A tryptophan, the only one at the binding site, lay on a strand of the target, an abasic site processing protein from Anaerorhabdus furcosa (possibly just one domain of it). Against it sat a minibinder of 73 residues. All structures here were modelled, so every effect on binding is a prediction and not a measurement.

Target sequence: MCGRYLFSDGKNPTLLKIKKYYQEKLSFDLYNQISFEEVFPSQKTVVFLMDDENKLHPTIMKWGITLNKKQVINLRDENKIASRYKPCIILASGYYEWQKSTKQKHFFTTSTGMICLAGCYNDENEFAIITEEANDDLSKIHSRVPFTLSQEDFNDYFKRDIVYSNQYKIIDKTN

Starting binder: NKEKEKIFKEILAELDDPEKRKKLIKFYEIYIKDGQSNIPKFKDQLKWAKNQIENGYDDFDKDYDEDDEDDEQ

Predicted structure:
Amino acid sequence: MCGRYLFSDGKNPTLLKIKKYYQEKLSFDLYNQISFEEVFPSQKTVVFLMDDENKLHPTIMKWGITLNKKQVINLRDENKIASRYKPCIILASGYYEWQKSTKQKHFFTTSTGMICLAGCYNDENEFAIITEEANDDLSKIHSRVPFTLSQEDFNDYFKRDIVYSNQYKIIDKTN
Amino acid sequence: NKEKEKIFKEILAELDDPEKRKKLIKFYEIYIKDGQSNIPKFKDQLKWAKNQIENGYDDFDKDYDEDDEDDEQ
Repeated sequence: MCGRYLFSDGKNPTLLKIKKYYQEKLSFDLYNQISFEEVFPSQKTVVFLMDDENKLHPTIMKWGITLNKKQVINLRDENKIASRYKPCIILASGYYEWQKSTKQKHFFTTSTGMICLAGCYNDENEFAIITEEANDDLSKIHSRVPFTLSQEDFNDYFKRDIVYSNQYKIIDKTN
Repeated sequence: NKEKEKIFKEILAELDDPEKRKKLIKFYEIYIKDGQSNIPKFKDQLKWAKNQIENGYDDFDKDYDEDDEDDEQ
């Protein structure tokens, strides 16, 4: 289960700029209700939508789509359930995964220190991360990985055009 | 950490079913205990996990798909 990720690691200037924007715009109490570092299920955090001018805009949403009586944090791309919801993108410094056999925690990102994850959201501004089957290398840790996007594909993603997984860019930076 | 352990024990005590309590203990130790959340967010995480367990959505290693939907829902 992808059940924790890191938004800002304190090093990425783009993600720090977004954190600072909300710190300046929101009251102290509202700002402290939002997770800008580690993000856990049920927490409010930043996700990104595409506007009419094809520009990304940050929006605050809660991680966990209410479906029946359950709070769903991951949706399988293979089952096409995500097509019932609206597209969003998660920008992150990386995500955590626990190796199923050892329960050892791993941290995954890309060579740039930022990873772009496919997401979807409902009319209540609740979101889930879209996942896919891991390739041979990543499956040594866990059978599922988040569906990773390249920035060149953001427009196609929001138009619901075909995009291809970028999981080959995922690297283990645990140590 | 001591305040978080106290909060965990209080939320754990709200579960009457011993099997549900075991599931919350396991989730806390694997997925929550090492986190850096402030106290309000830590409470919310535990309440989220407790609610999932109470409603039978307690396989945290599994992604959601349609084949797992309960007809009773």

Each mutant was made from the working design, the best so far, and compared with it.

The first mutant was I30K+Q36S. Binder I30, on helix 2, rested against that tryptophan, target W98, and against K103, and made a backbone hydrogen bond with W98. Loop residue Q36 made another with target E38. On this prediction, the pair made binding far weaker. No reliable pose emerged. A lysine beside target K103 may have been repelled, though the serine could also have contributed.

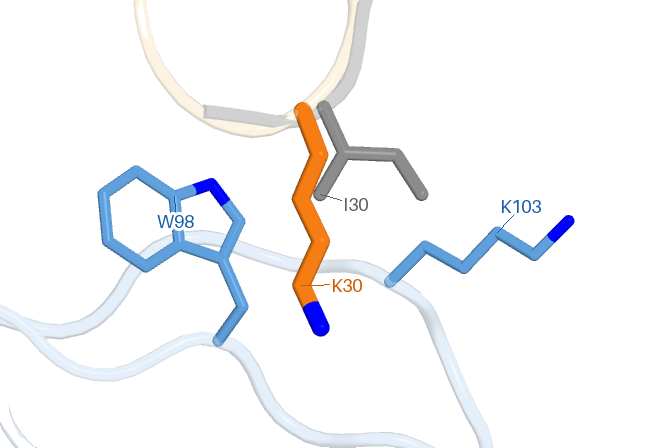
I30K beside target W98 and K103, with the old side chain gray, the new one orange and target residues blue. Dashes in these pictures mark polar contacts in a single prediction; some don't hold up in repeat predictions, and the text doesn't count them.

In G35M+Q52E, loop residue G35 had only grazed target R4, E38 and F40, while Q52 on helix 3 lay against target Q71 and hydrogen-bonded to its backbone. With these mutations applied, predicted binding went down sharply. The model could not place the binder with confidence. Glutamate lacks the amide that can donate a hydrogen bond to a backbone carbonyl, and methionine cannot easily adopt every turn open to glycine, so either change might have been responsible.

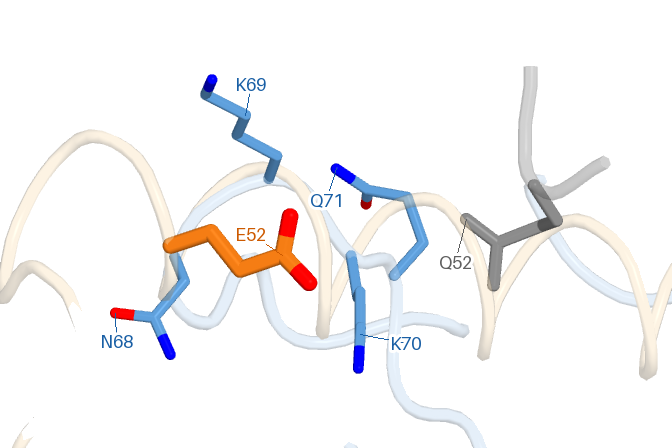
Q52E laid onto the earlier pose, near target N68, K69, K70 and Q71.

S37G+Y57E altered two loop residues: S37, which brushed target F40 and Q43, and Y57, which leaned on target K70. The pair was evaluated for its effect on binding, and the computed call was strongly unfavorable. Its pose was uncertain. A glutamate near a lysine looks attractive, but the long lysine chain may have been better served by an aromatic face, and glycine may have loosened the other loop.

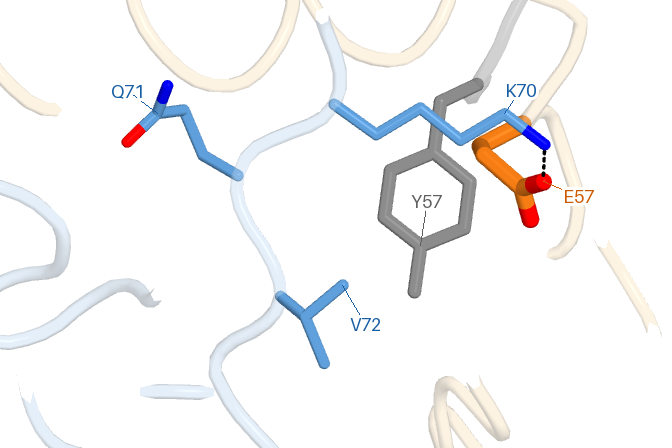
Y57E with target K70, Q71 and V72.

Next came N55D+D63S. N55 on helix 3 touched target K69. Loop residue D63 lay against target N74, R76 and T131, with a hydrogen bond to T131 and a salt bridge to R144. The prediction for this mutant was much looser binding, with no dependable pose. Serine could not keep the salt bridge, a plausible cost that could not be separated from the effect of N55D.

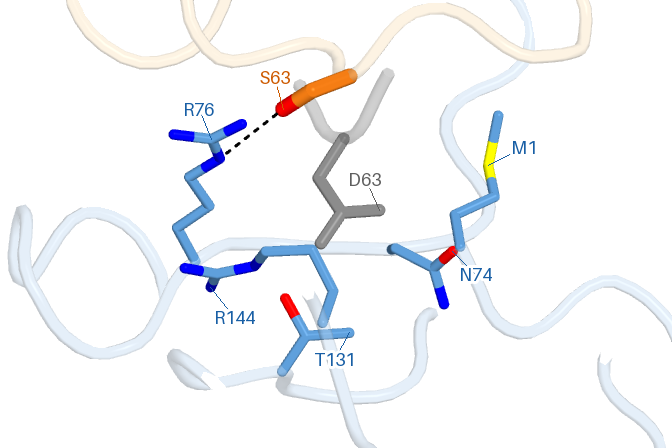
D63S among target M1, N74, R76, T131 and R144.

In Y31Q+D34N, Y31 on helix 2 had pressed on target W98 and made a backbone hydrogen bond with R4, while loop residue D34 had formed salt bridges with target R4 and K105. Once both mutations were in the sequence, expected affinity was far lower. No convincing complex formed in the model. Asparagine keeps the shape of aspartate without its charge, so this patch probably lost both an ionic anchor and an aromatic contact.

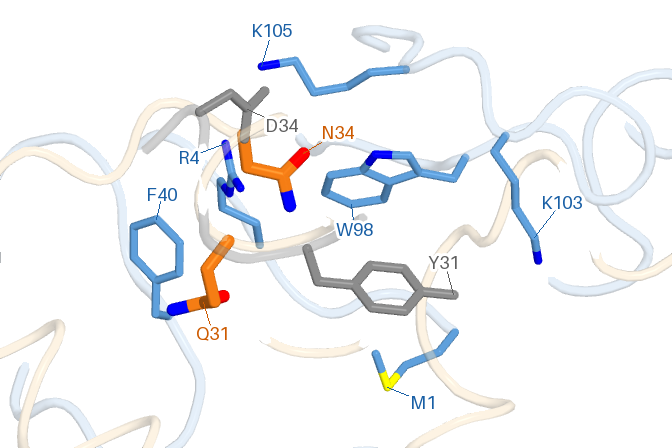
Y31Q+D34N laid onto the earlier pose, with target R4, W98 and K105 among the residues drawn.

S37K+Y64I paired the lightly engaged S37 with Y64 on helix 4, which nestled against target L67, V72, L75 and I81 and shared a backbone hydrogen bond with N74. The binder with these mutations was predicted to fall far short of the working design. Its placement was unresolved. Lysine may have crowded the loop, or the branched isoleucine may have fitted poorly where the flat ring had been.

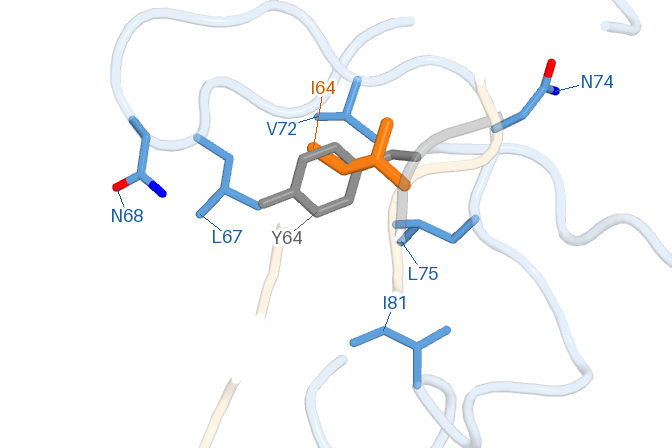
Y64I with target L67, N68, V72, N74, L75 and I81.

Y31R+E69D again replaced the tyrosine on target W98, together with E69 on helix 4, which barely reached target L67, N68 and R84. On this prediction, binding became far weaker, and no trustworthy pose was found. Both replacements of Y31 had now accompanied large losses, suggesting that its ring mattered, although neither was tested alone. Arginine also brought positive charge near target R4.

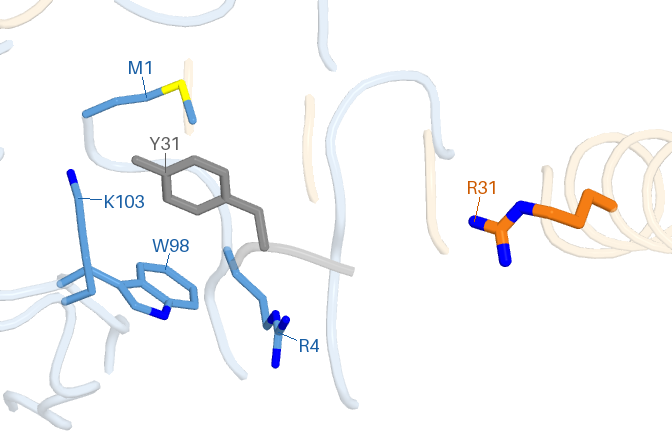
Y31R laid onto the earlier pose, near target M1, R4, W98 and K103.

In Q36K+Q45S, Q36 had held its backbone hydrogen bond with target E38, and Q45 on helix 3 had rested on target F40. With the pair applied, predicted binding went up, and this mutant became the working design. K36 kept the backbone bond, while S45 and the unchanged S37 each gained a hydrogen bond to target Q43. Binder Q52 no longer lay against target Q71. The shorter serine may have let this region settle around Q43. Lysine might also have suited the acidic E38, but no salt bridge appeared.

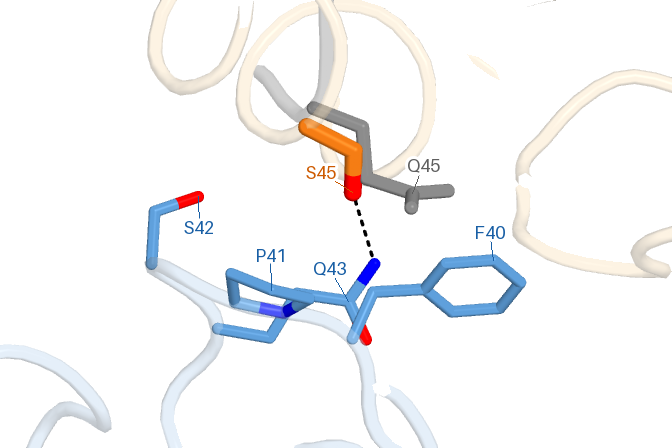
Q45S with target F40, P41, S42 and Q43.

D16P+D44Q changed loop residue D16, which had no lasting contact with the target, and D44 on helix 3, which made a backbone hydrogen bond with target S42. The computed call on binding was favorable, and both mutations were carried forward. P16 stayed clear of the target, Q44 kept the bond to S42, and binder F27 came to touch target M1. These contacts explained little, though proline may have stiffened its loop.

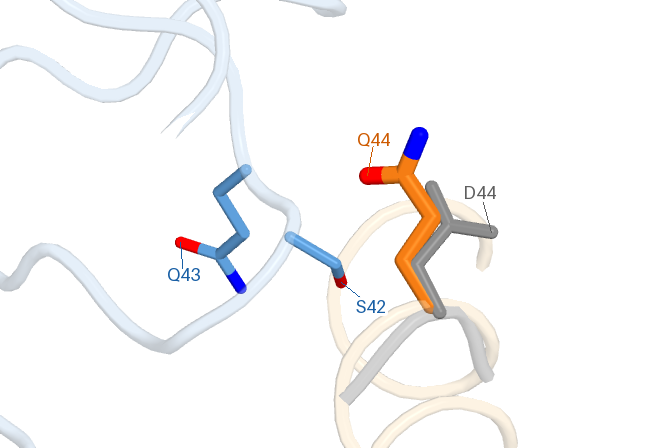
D44Q beside target S42 and Q43.

In F42L+Y64D, F42 on helix 3 had only skimmed target Q43, and Y64 by now lay against target M1. This mutant was predicted to bind more tightly and became the working design. L42 settled on target F40, as did binder I32 and S37, while S45 left that ring and gained a hydrogen bond to the backbone of target P41. Binder F27 lost its contact with M1, and D64 moved against target R144.

Leucine probably helped gather a nonpolar patch around F40, and aspartate would suit the basic R144 in a way the earlier isoleucine could not, although no salt bridge was seen. The gain could not be divided between them.

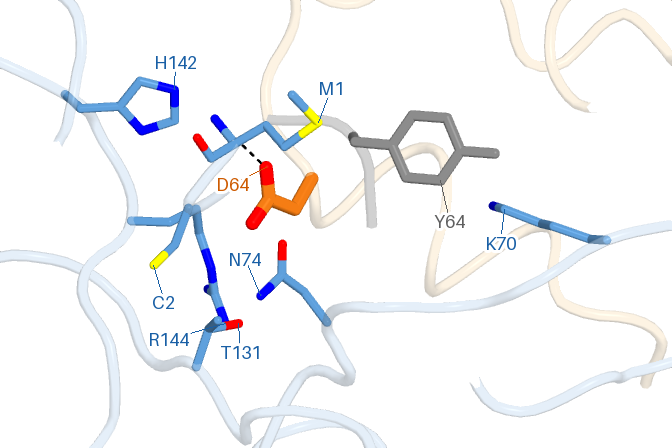
Y64D with target M1, C2, K70, N74, T131, H142 and R144.

L42F+Y57F restored phenylalanine where L42 touched target F40 and removed the hydroxyl from Y57, which lay on target K70. Once these were in the sequence, expected affinity was far lower, with no credible pose. Earlier designs had tolerated F42, which cast some suspicion on Y57F, but the surroundings had since changed. Y57 showed no hydrogen bond to the target, so its contacts did not explain a need for the hydroxyl.

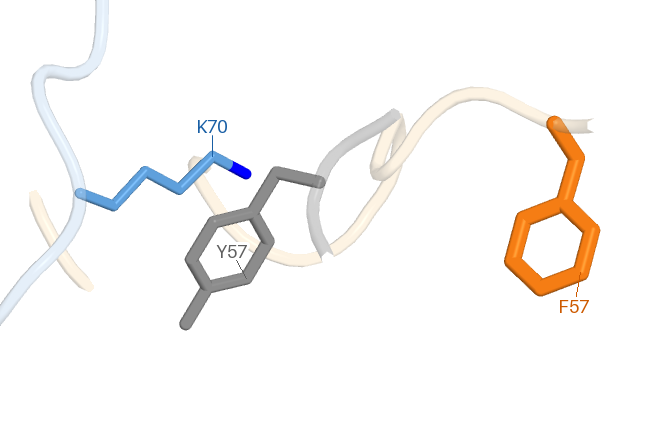
Y57F laid onto the earlier pose, beside target K70.

F60Y+D61E changed neighboring loop residues: F60, against target M1, and D61, by then in a salt bridge with target K103. The binder with this pair was predicted to roughly match the working design, which was retained. Y60 kept the contact with M1, while E61 only brushed target K100 and K103. Apparently either ring could serve at position 60, and the salt bridge was dispensable unless the tyrosine offset its loss.

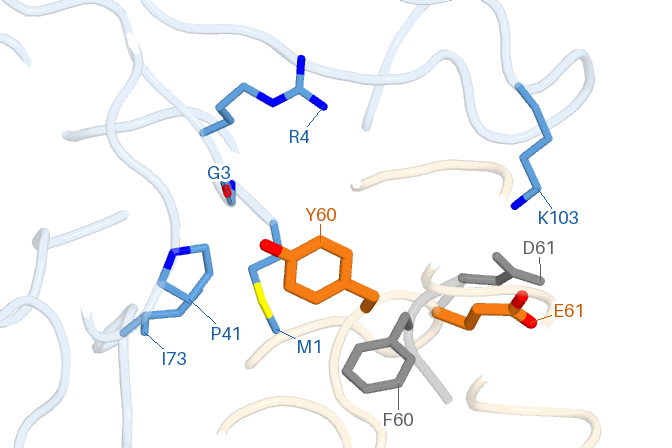
F60Y+D61E with target M1, G3, R4, P41, I73 and K103.

L42Y+W48Q replaced the leucine on target F40 and the helix 3 tryptophan, which spanned target M1, P41, S42, Q71 and I73 and hydrogen-bonded to the Q71 backbone. On this prediction, the pair made binding far weaker. The binder had no well-defined pose. Glutamine could hardly cover the same broad, partly nonpolar surface, and tyrosine may also have been too bulky at position 42.

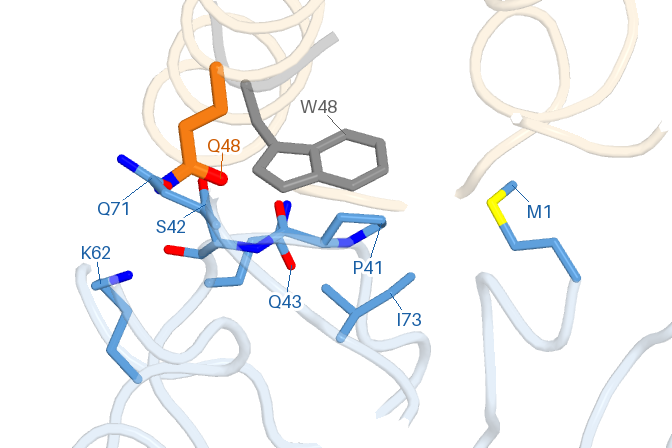
W48Q laid onto the earlier pose, with target M1, P41, S42, Q71 and I73 among the residues drawn.

In S45K+N55D, S45 had hydrogen-bonded to target Q43 and the P41 backbone, and N55 had touched target K69. With these mutations applied, predicted binding dropped steeply, and the pose became unreliable. A long, charged lysine probably could not reproduce the close bonds of serine. Yet N55D had now featured in two large losses, so an acid near K69 could not be assumed helpful.

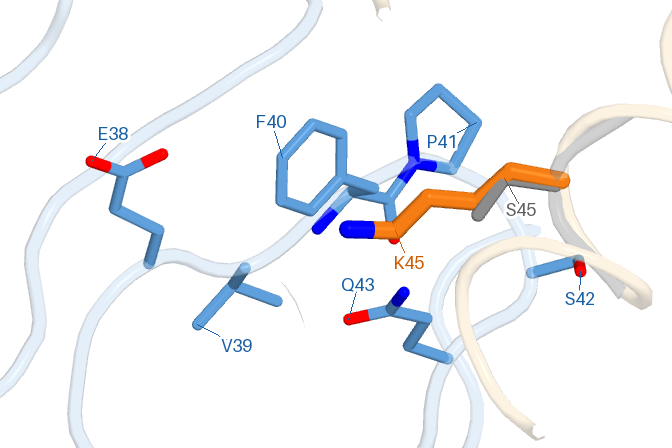
S45K laid onto the earlier pose, along target E38 through Q43.

S37K+L42D changed two residues that lay on target F40, with S37 also hydrogen-bonded to target Q43. The computed call was strongly unfavorable, and no firm pose was obtained. Placing two charges against a phenyl ring would likely cost hydration with little in return. Both lysine and glycine at position 37 had appeared only in much weaker predictions, consistent with a preference for serine.

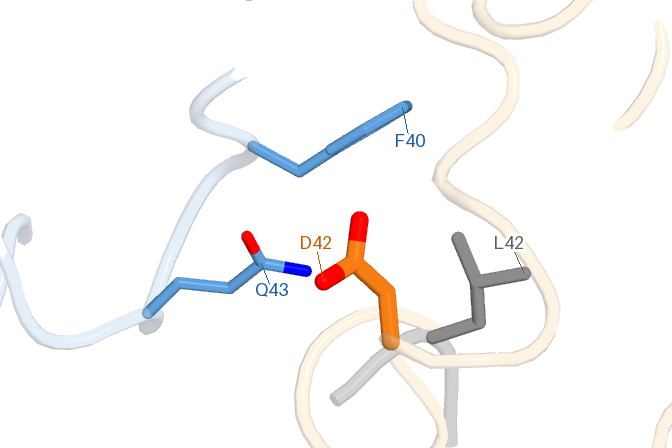
L42D laid onto the earlier pose, near target F40 and Q43.

I30V+D71E shortened the isoleucine on target W98 and K103 and lengthened D71, a loop residue with no steady target contact. Predicted binding was about the same, so the working design stood. V30 kept both contacts and the backbone hydrogen bond with W98, and E71 remained unengaged. A smaller nonpolar side chain seemed sufficient at position 30.

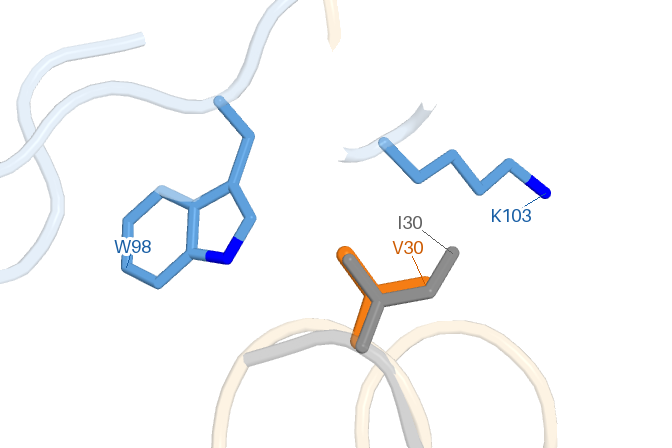
I30V against target W98 and K103.

I30L+E72N varied the same isoleucine along with E72, a loop residue touching target N68. Once the pair was in the sequence, expected affinity was essentially unchanged, and neither mutation was kept. L30 retained the backbone bond and the K103 contact but no longer lay against W98, while N72 lost hold of the target. Set beside the valine and lysine mutants, this suggested that nonpolar character mattered more than exact shape at position 30.

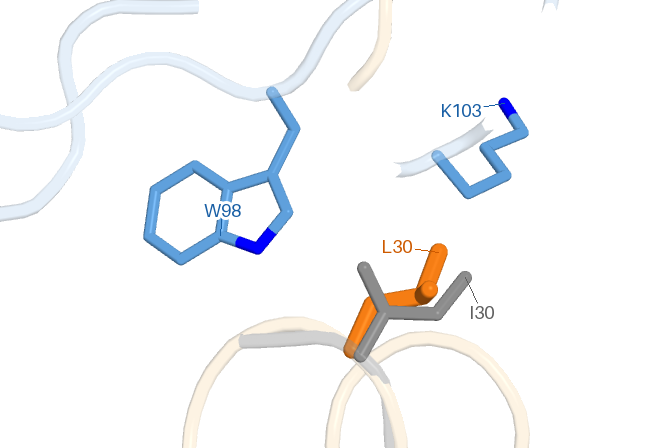
I30L with target W98 and K103.

D68E+E69S fell on helix 4, where D68 had grazed target K70 and E69 by then had no persistent contact. The binder with these mutations was predicted to match the working design, which again stayed. The longer E68 formed a salt bridge with K70, and S69 remained free. An exposed ion pair competes with water, which may explain why the new bridge brought no clear gain.

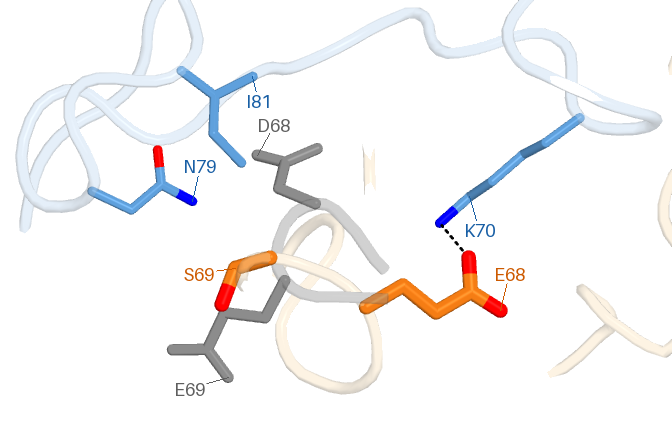
D68E+E69S near target K70, N79 and I81, with the old binder laid onto the new pose.

The best design overall therefore carried D16P+Q36K+F42L+D44Q+Q45S+Y64D. It was predicted to bind far better than the starting binder, with a confidently modelled interface.

Final binder: NKEKEKIFKEILAELPDPEKRKKLIKFYEIYIKDGKSNIPKLKQSLKWAKNQIENGYDDFDKDDDEDDEDDEQ

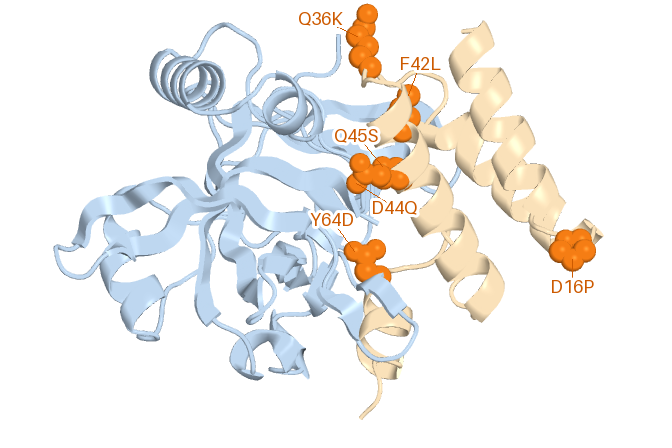
The whole final complex, with the target pale blue, the binder pale orange and side chains that differ from the start as orange spheres.

Since mutations always came in pairs, the preferences of single positions remained inferences. Around target W98, R4 and K105, the predictions favored a nonpolar residue at binder position 30, tyrosine at 31 and aspartate at 34. Around target F40, P41 and Q43, they favored leucine at 42 and small hydrogen-bonding serines at 37 and 45, with lysine at 36 and glutamine at 44 nearby. Along target K69 to I73, they favored keeping binder W48, Q52, N55 and Y57. Near the basic target residues R76 and R144, the best model placed aspartates at 63, 64 and 65.

The predictions argued against positive charge at binder positions 30 and 31, charged residues at 37, 42 and 45, acids at 52, 55 and 57, and loss of the large ring at 48. Modest changes at 60 and 61 and in the binder's acidic tail made little predicted difference.